Changing a minibinder against redox-active disulfide protein 2

The target was the bacterial redox-active disulfide protein 2.

Target sequence: MVRKKKEQGIKILGSGCSKCLALEKSAREALAELNVEENIDYITDFSQIASYGVMSTPALVVNRKVVSYGKVLNKDEVKELLEQNGIN

Starting binder: MDIDGIIKKNVRKLGDKHPKVAKKNGKEYMANAREWVEIIVMSNGIKDEKEAEKLAAEHEDTFKEAMAEVVAELEAADDS

Predicted starting complex, target first:
């Protein structure tokens, strides 16, 4: 039986540029350290990105909540945000 | 590729689909127009970051004008 809602998980808002790829790497490393299997979705459409209310990219969304925008987080920063927002 | 047309379409889409966000944040988006144009062009076919940066520098005024128009239209509608 499916336990995940389609709105849960991790999203990266941005165009797939080098900053966005760096944030994805940090997020994947954080998930590996937490021993959590979670997919990371990219949102690249301007109107969708802006609908989250962020001022710049890359942005990190955890379970529909924007937890960071406008910066590239390292592994430890992402890990803390994931734990604080229910991914642990 | 019609860079100006793509920008206008994307900005109009924001105003149509997310008018509260457009009104609240449009001024800040205009202040960061280069970043947003980079996103728009890269999501619409430009894969080279350096080319996207060049196009953003060349077309940022199109974004600013389009966003200002959308914000003004939304503000006028609220006052009606």
């Amino acid at each position: 039986m499916v336990r995940k809602k389609k709105e849960q998980g991790i999203k990266i808002l941005g165009s797939g540029c080098s900053k966005c790829l760096a944030l994805e790497k940090s997020a994947r490393e954080a998930l590996a350290e937490l021993n959590v299997e979670e997919n990371i979705d990219y949102i690249t459409d301007f109107s969708q990105i802006a609908s989250y209310g962020v001022m710049s990219t890359p942005a990190l969304v955890v379970n529909r909540k924007v937890v960071s925008y406008g910066k590239v987080l390292n592994k430890d920063e992402v890990k803390e945000l994931l734990e604080q927002n229910g991914i642990n | 590729m019609d860079i100006d047309g793509i920008i206008k379409k994307n900005v109009r889409k924001l105003g149509d689909k997310h008018p509260k966000v457009a009104k609240k944040n449009g001024k800040e988006y205009m202040a960061n127009a280069r970043e947003w144009v980079e996103i728009i062009v890269m999501s619409n076919g430009i894969k080279d970051e350096k080319e996207a940066e060049k196009l953003a520098a060349e077309h940022e005024d199109t974004f600013k004008e389009a966003m200002a128009e959308v914000v003004a239209e939304l503000e006028a509608a609220d006052d009606s």

All structures and binding changes here came from computational predictions, and none was measured.

Applied to the starting binder, aspartate in place of Glu28, phenylalanine in place of Tyr29 and alanine in place of Glu35 were predicted to be neutral for binding. All three sat in helix 2. Asp28 still touched the target's Met55, and Phe29 kept its packing on Ala50 and Met55 but lacked the hydroxyl that had hydrogen-bonded to Ala50's backbone. Ala35 gave up hydrogen bonds to the target's Thr57. These polar contacts seemed dispensable, and the start remained the running best.

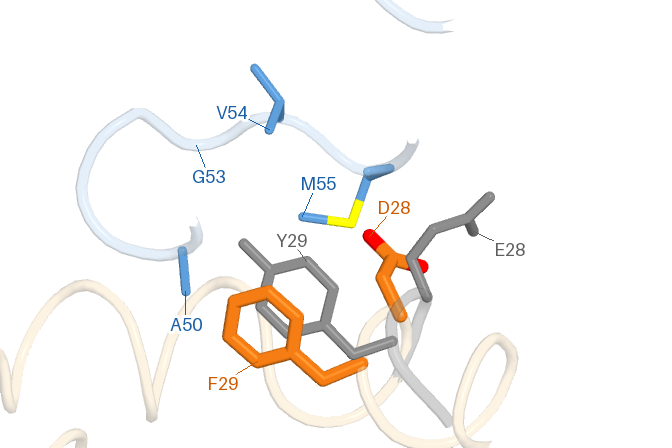
Phenylalanine in place of Tyr29 and aspartate in place of Glu28 near the target's Ala50 and Met55, with old side chains gray, new ones orange and target residues blue. Dashes in these pictures mark polar contacts in a single prediction; the discussion ignores those that don't recur across predictions.

Swapping in serine for Asn10, lysine for Glu35 and leucine for Phe63 was predicted to leave an about equally good binder. Ser10, in helix 1, settled against the target's Phe46, while Leu63, in helix 3, lost touch with it. Lys35 traded contacts with the target's Ser56 and Thr57 for a hydrogen bond to Met55's backbone, so position 35 appeared to accept either charge.

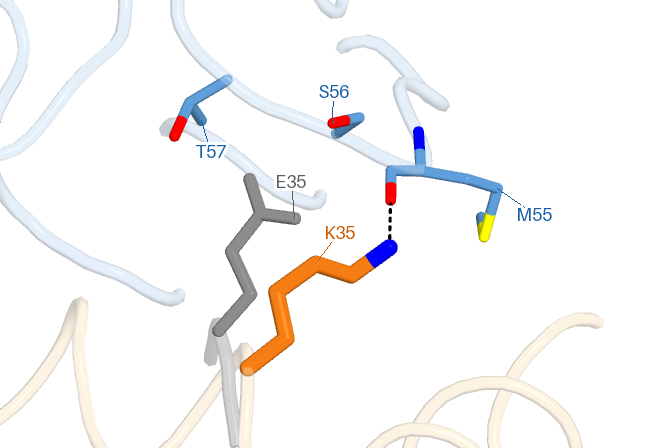
Lysine in place of Glu35, beside the target's Met55, Ser56 and Thr57.

With tryptophan in place of Asn10, histidine in place of Lys13 and isoleucine in place of Phe63, the binder was expected to bind less tightly. Trp10 packed on the target's Asp45 and Phe46, and Ile63 lost Phe46. Histidine, shorter than lysine and mostly uncharged, dropped helix 1's salt bridge to Asp45, a plausible cost, though the bulky tryptophan could also have contributed.

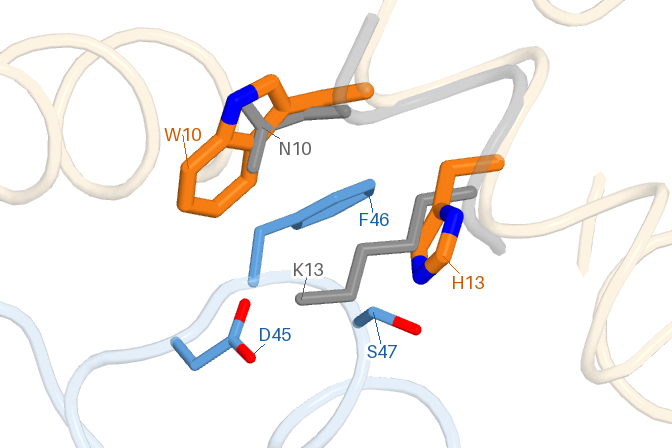
Tryptophan in place of Asn10 and histidine in place of Lys13, near the target's Asp45, Phe46 and Ser47.

Carrying isoleucine in place of Glu35, leucine in place of Ile39 and threonine in place of Phe63, the binder formed a predicted interaction that roughly matched the running best. Leu39, in helix 2, reached beyond the target's Thr57 to Phe46 and Ile49, while Ile35 and Thr63 made no lasting contact. Gains and losses may have cancelled.

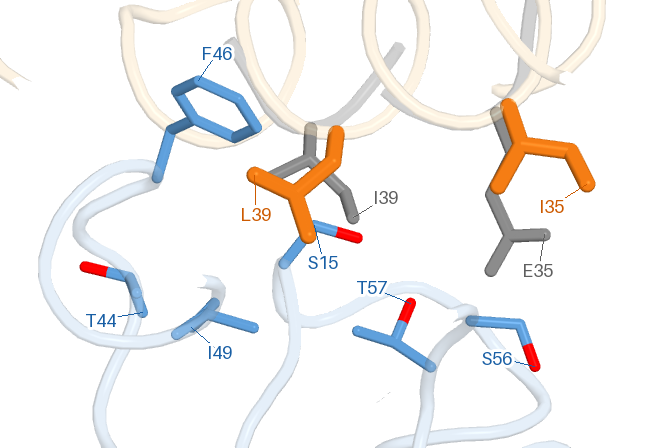
Leucine in place of Ile39 and isoleucine in place of Glu35, with the target's Phe46, Ile49, Ser56 and Thr57.

Applied to the starting binder, glutamate in place of Lys17, aspartate in place of Ile39 and isoleucine in place of Ser43 were predicted to benefit binding. Position 17 in helix 1, previously out of contact, hydrogen-bonded to the target's Ser47 despite the like charge of nearby Asp45. Asp39 added a hydrogen bond to the target's Thr57 and touched Ser15, while Ile43, in helix 2, packed on Ser15 as well as Thr44. A small carboxylate plausibly suited these hydroxyl-bearing loops, with isoleucine filling space alongside. All three changes were carried into the new running best.

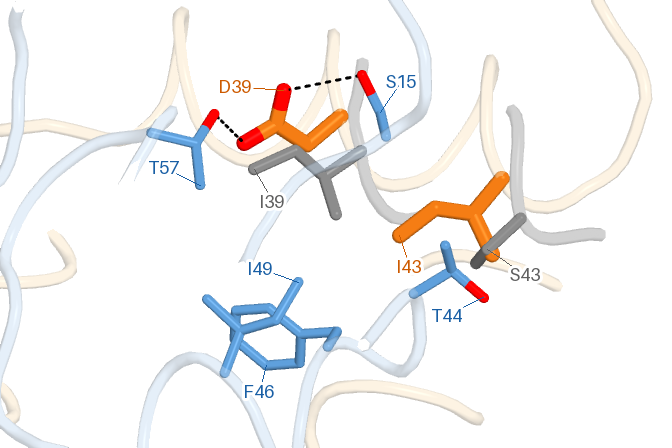
Aspartate in place of Ile39 and isoleucine in place of Ser43, near the target's Ser15, Thr44 and Thr57.

Swapping in leucine for Ile43, alanine for Glu49 and serine for Met67 was predicted to leave a much weaker binder. Leu43 kept the same partners. In helix 3, Glu49 had packed on the target's Cys17 and hydrogen-bonded to both the side chain and backbone of Ser18, and alanine did none of this. That was the most visible loss, although Ser67 also gave up a glancing contact with the target's Phe46.

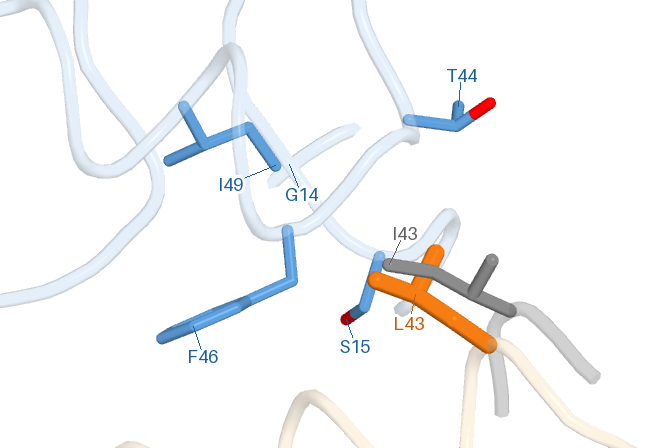
Leucine in place of Ile43, near the target's Ser15, Thr44 and Phe46.

With aspartate in place of Glu17, alanine in place of Glu28 and aspartate in place of Glu49, the binder was expected to bind less tightly. Ala28 still touched the target's Met55, but Asp17 lost the hydrogen bond to Ser47. Asp49 held the side chain of the target's Ser18 while losing its backbone and Cys17. Both aspartates kept the charge, which suggested that reach mattered.

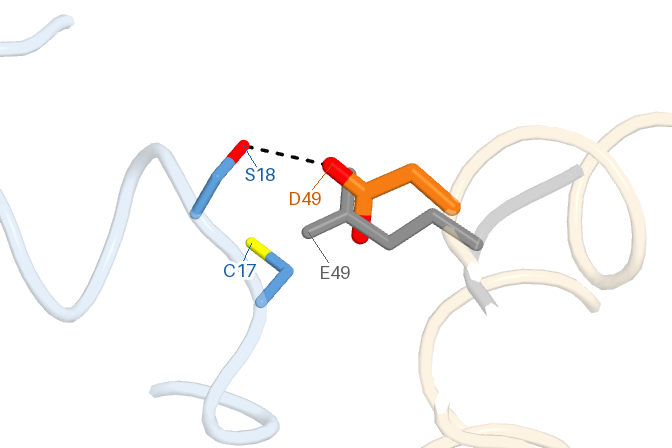
Aspartate in place of Glu49, beside the target's Cys17 and Ser18.

Carrying arginine in place of Glu28, proline in place of Asp39 and tryptophan in place of Phe63, the binder had a weaker predicted interaction than the running best. Arg28 and Trp63 kept their contacts with the target's Met55 and Phe46, respectively. Pro39 lost the hydrogen bond to the target's Thr57 and only grazed that residue and Ser15. Proline, lacking a backbone NH, may also have strained helix 2.

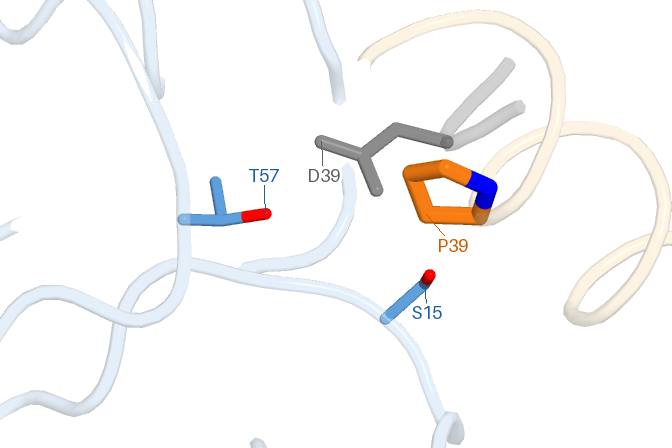
Proline in place of Asp39, near the target's Ser15 and Thr57.

Applied to the running best, isoleucine in place of Leu14, glutamate in place of Asp39 and methionine in place of Ile43 were predicted to be detrimental. Ile14, in helix 1, still packed on the target's Phe46, Ser47 and Ala50. Glu39 hydrogen-bonded to Ser15 and Thr57, and Met43 additionally reached Phe46. The binder's Trp36 slipped off the target's Val54, but the contacts offered no clear explanation.

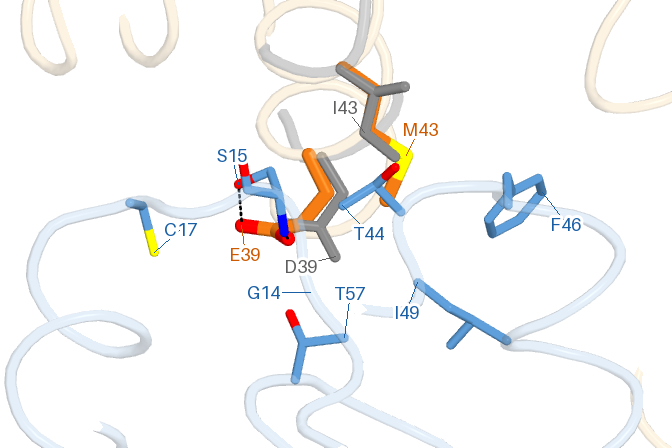
Methionine in place of Ile43 and glutamate in place of Asp39, with the target's Ser15, Thr44, Phe46 and Thr57.

Swapping in isoleucine for Glu17, isoleucine for Tyr29 and aspartate for Glu49 was predicted to leave a weaker binder. Ile17 lost the target's Ser47, Ile29 kept Met55 but lost Ala50, and Asp49 again held only Ser18's side chain. Phenylalanine had covered both Ala50 and Met55 from position 29, so a ring may have spanned that patch better than a short branched chain.

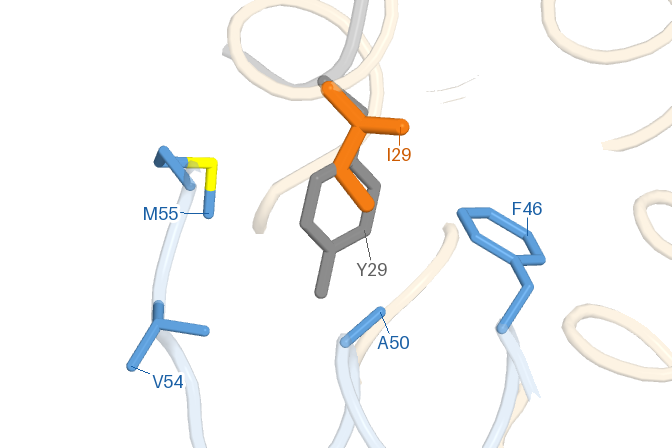
Isoleucine in place of Tyr29, near the target's Ala50 and Met55.

With phenylalanine in place of Leu14, glutamine in place of Ile40 and glutamine in place of Ile43, the binder was expected to bind less tightly. Phe14 kept leucine's partners. Gln43 hydrogen-bonded to the target's Thr44 but left Ser15, and the binder's Glu49 lost Cys17. Gln40, in helix 2, still met the target's Phe46, though a polar amide probably suited that ring less well than isoleucine had.

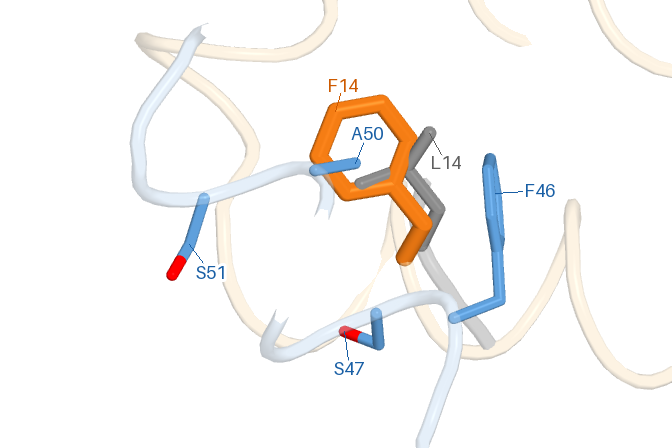
Phenylalanine in place of Leu14, with the target's Phe46, Ser47, Ala50 and Ser51.

Carrying asparagine in place of Tyr29, tyrosine in place of Trp36 and methionine in place of Glu49, the binder had a far weaker predicted interaction. No reliable bound arrangement emerged, so the new contacts could not be read. Trp36, in helix 2, had covered the target's Phe46, Ile49 and Val54 through Thr57. The changes also removed the ring over Ala50 and the carboxylate at Ser18, and their effects could not be separated.

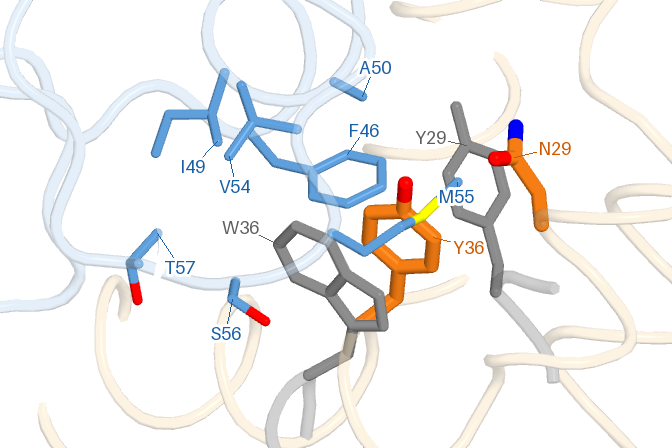
Tyrosine in place of Trp36 and asparagine in place of Tyr29, with the target's Phe46, Ala50 and Met55.

Applied to the running best, leucine in place of His18, methionine in place of Tyr29 and lysine in place of Glu49 were predicted to be strongly detrimental. Again the binder's placement was too uncertain to interpret. His18, in the loop after helix 1, had rested on the target's Ser47 and Ser51. Lysine could not accept hydrogen bonds from the target's Ser18 as glutamate had, one possible cause among the three.

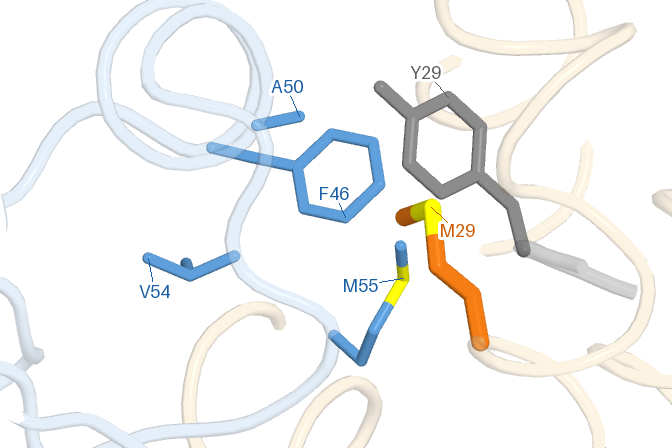
Methionine in place of Tyr29, near the target's Ala50 and Met55.

Swapping in aspartate for Asn10, proline for Val21 and threonine for Ile40 was predicted to leave a much weaker binder. Asp10 still touched the target's Phe46, and Pro21, in helix 2, still touched Ser51. The smaller Thr40 lost Phe46, and the binder's Glu17 let go of Ser47. Thinner hydrophobic packing, a proline in a helix and extra negative charge near the target's Asp45 could each have contributed.

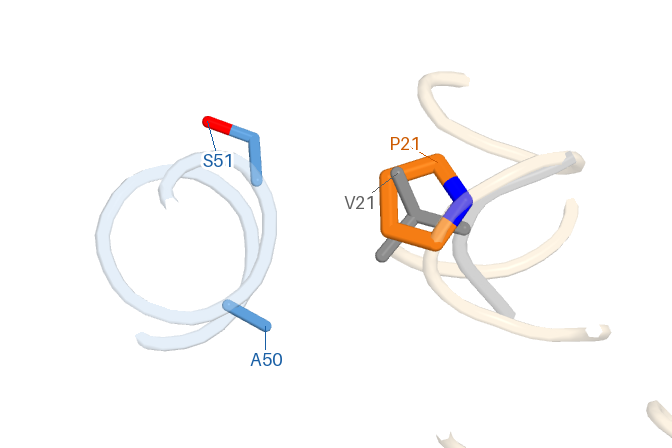
Proline in place of Val21, beside the target's Ala50 and Ser51.

With leucine in place of Lys13, tyrosine in place of His18 and aspartate in place of Glu28, the binder was expected to bind less tightly. Tyr18 and Asp28 kept their partners. Leu13 packed on the target's Ser47 but could not pair with Asp45, and the binder's Glu17 lost its hydrogen bond to Ser47. As with histidine here, the missing salt bridge was a likely cost.

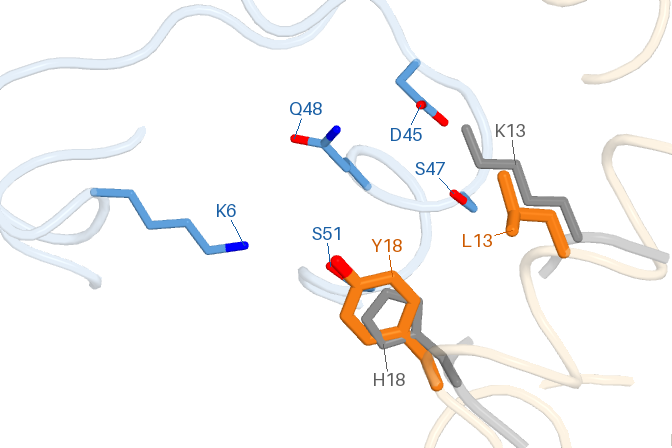
Tyrosine in place of His18 and leucine in place of Lys13, near the target's Asp45, Ser47 and Ser51.

Carrying glutamine in place of Asn10, lysine in place of Tyr29 and glutamate in place of Asp39, the binder had a far weaker predicted interaction. Gln10 only brushed the target's Phe46, while Glu39 hydrogen-bonded to Thr57 and Ser15's backbone. Lys29 kept packing on the target's Ala50 but lost the hydrogen bond there and left Met55, as did the binder's Asn25. A charged chain was probably poor cover for this hydrophobic patch.

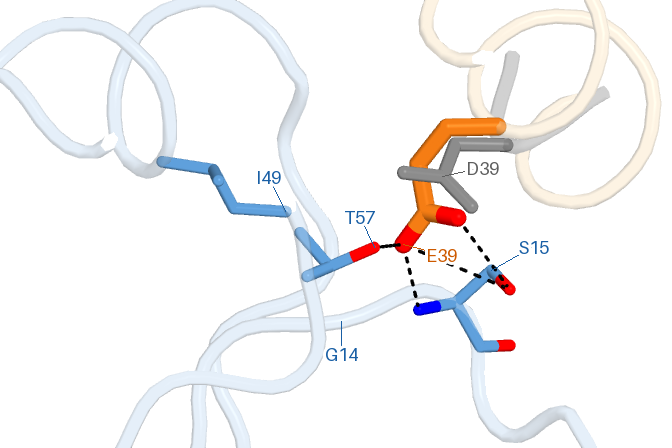
Glutamate in place of Asp39, with the target's Gly14, Ser15 and Thr57.

Applied to the running best, arginine in place of Lys23, leucine in place of Trp36 and isoleucine in place of Leu74 were predicted to benefit binding. Positions 23 and 74, in helices 2 and 3, made no lasting target contact before or after. Leu36 covered less than tryptophan, keeping only the target's Phe46 and Met55. Meanwhile the binder's Asn32 gained Met55, Ile43 gained Phe46 and Asp39 hydrogen-bonded to Thr57's backbone, although Leu14 left Phe46 and Asn25 left Met55. The smaller side chain may have let helix 2 seat better, but it was never tested alone. All three changes were kept.

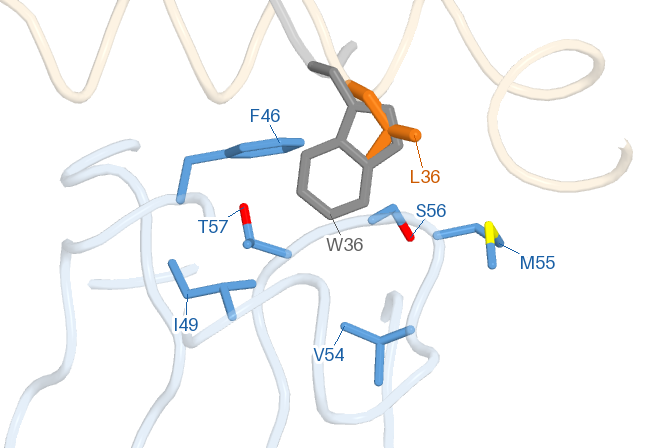
Leucine in place of Trp36, with the target's Phe46, Ile49, Met55 and Thr57.

That design was the overall best, with a confidently modelled interface and far better predicted binding than the start. It carried Glu17, Arg23, Leu36, Asp39, Ile43 and Ile74.

Final binder: MDIDGIIKKNVRKLGDEHPKVARKNGKEYMANARELVEDIVMINGIKDEKEAEKLAAEHEDTFKEAMAEVVAEIEAADDS

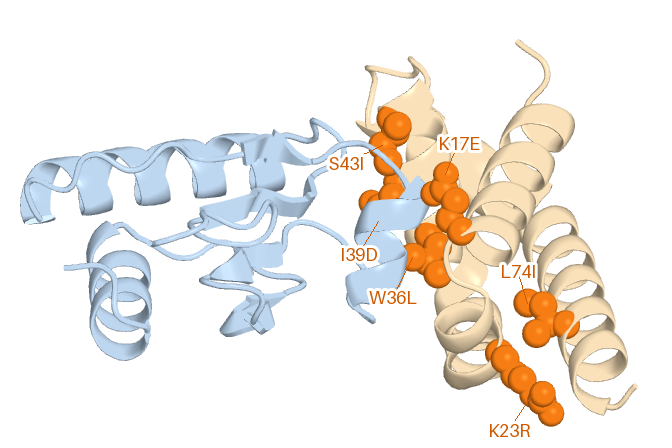
The final complex, with the target pale blue, the binder pale orange and side chains that differ from the start as orange spheres.

Since changes always came in groups, what this target wants has to be inferred. The predictions favored hydrophobic cover for its Phe46 and Met55, supplied by the binder's Leu36, Ile40 and Ile43, with an aromatic ring at position 29 spanning the target's Ala50 and Met55. Around that core they favored glutamate at binder position 49 for the target's Ser18, lysine at 13 for Asp45, aspartate at 39 for Thr57 and glutamate at 17 for Ser47. Binder positions 28, 35 and 63 looked more forgiving.

The predictions went against designs that shortened or removed the acid at binder position 49, dropped the positive charge at 13, lost the ring at 29, put a polar residue at 40 or brought proline into helix 2. They also did not simply reward more contact: longer side chains at 39 and 43 appeared in weaker designs, while the best one had leucine where tryptophan had touched more of the target.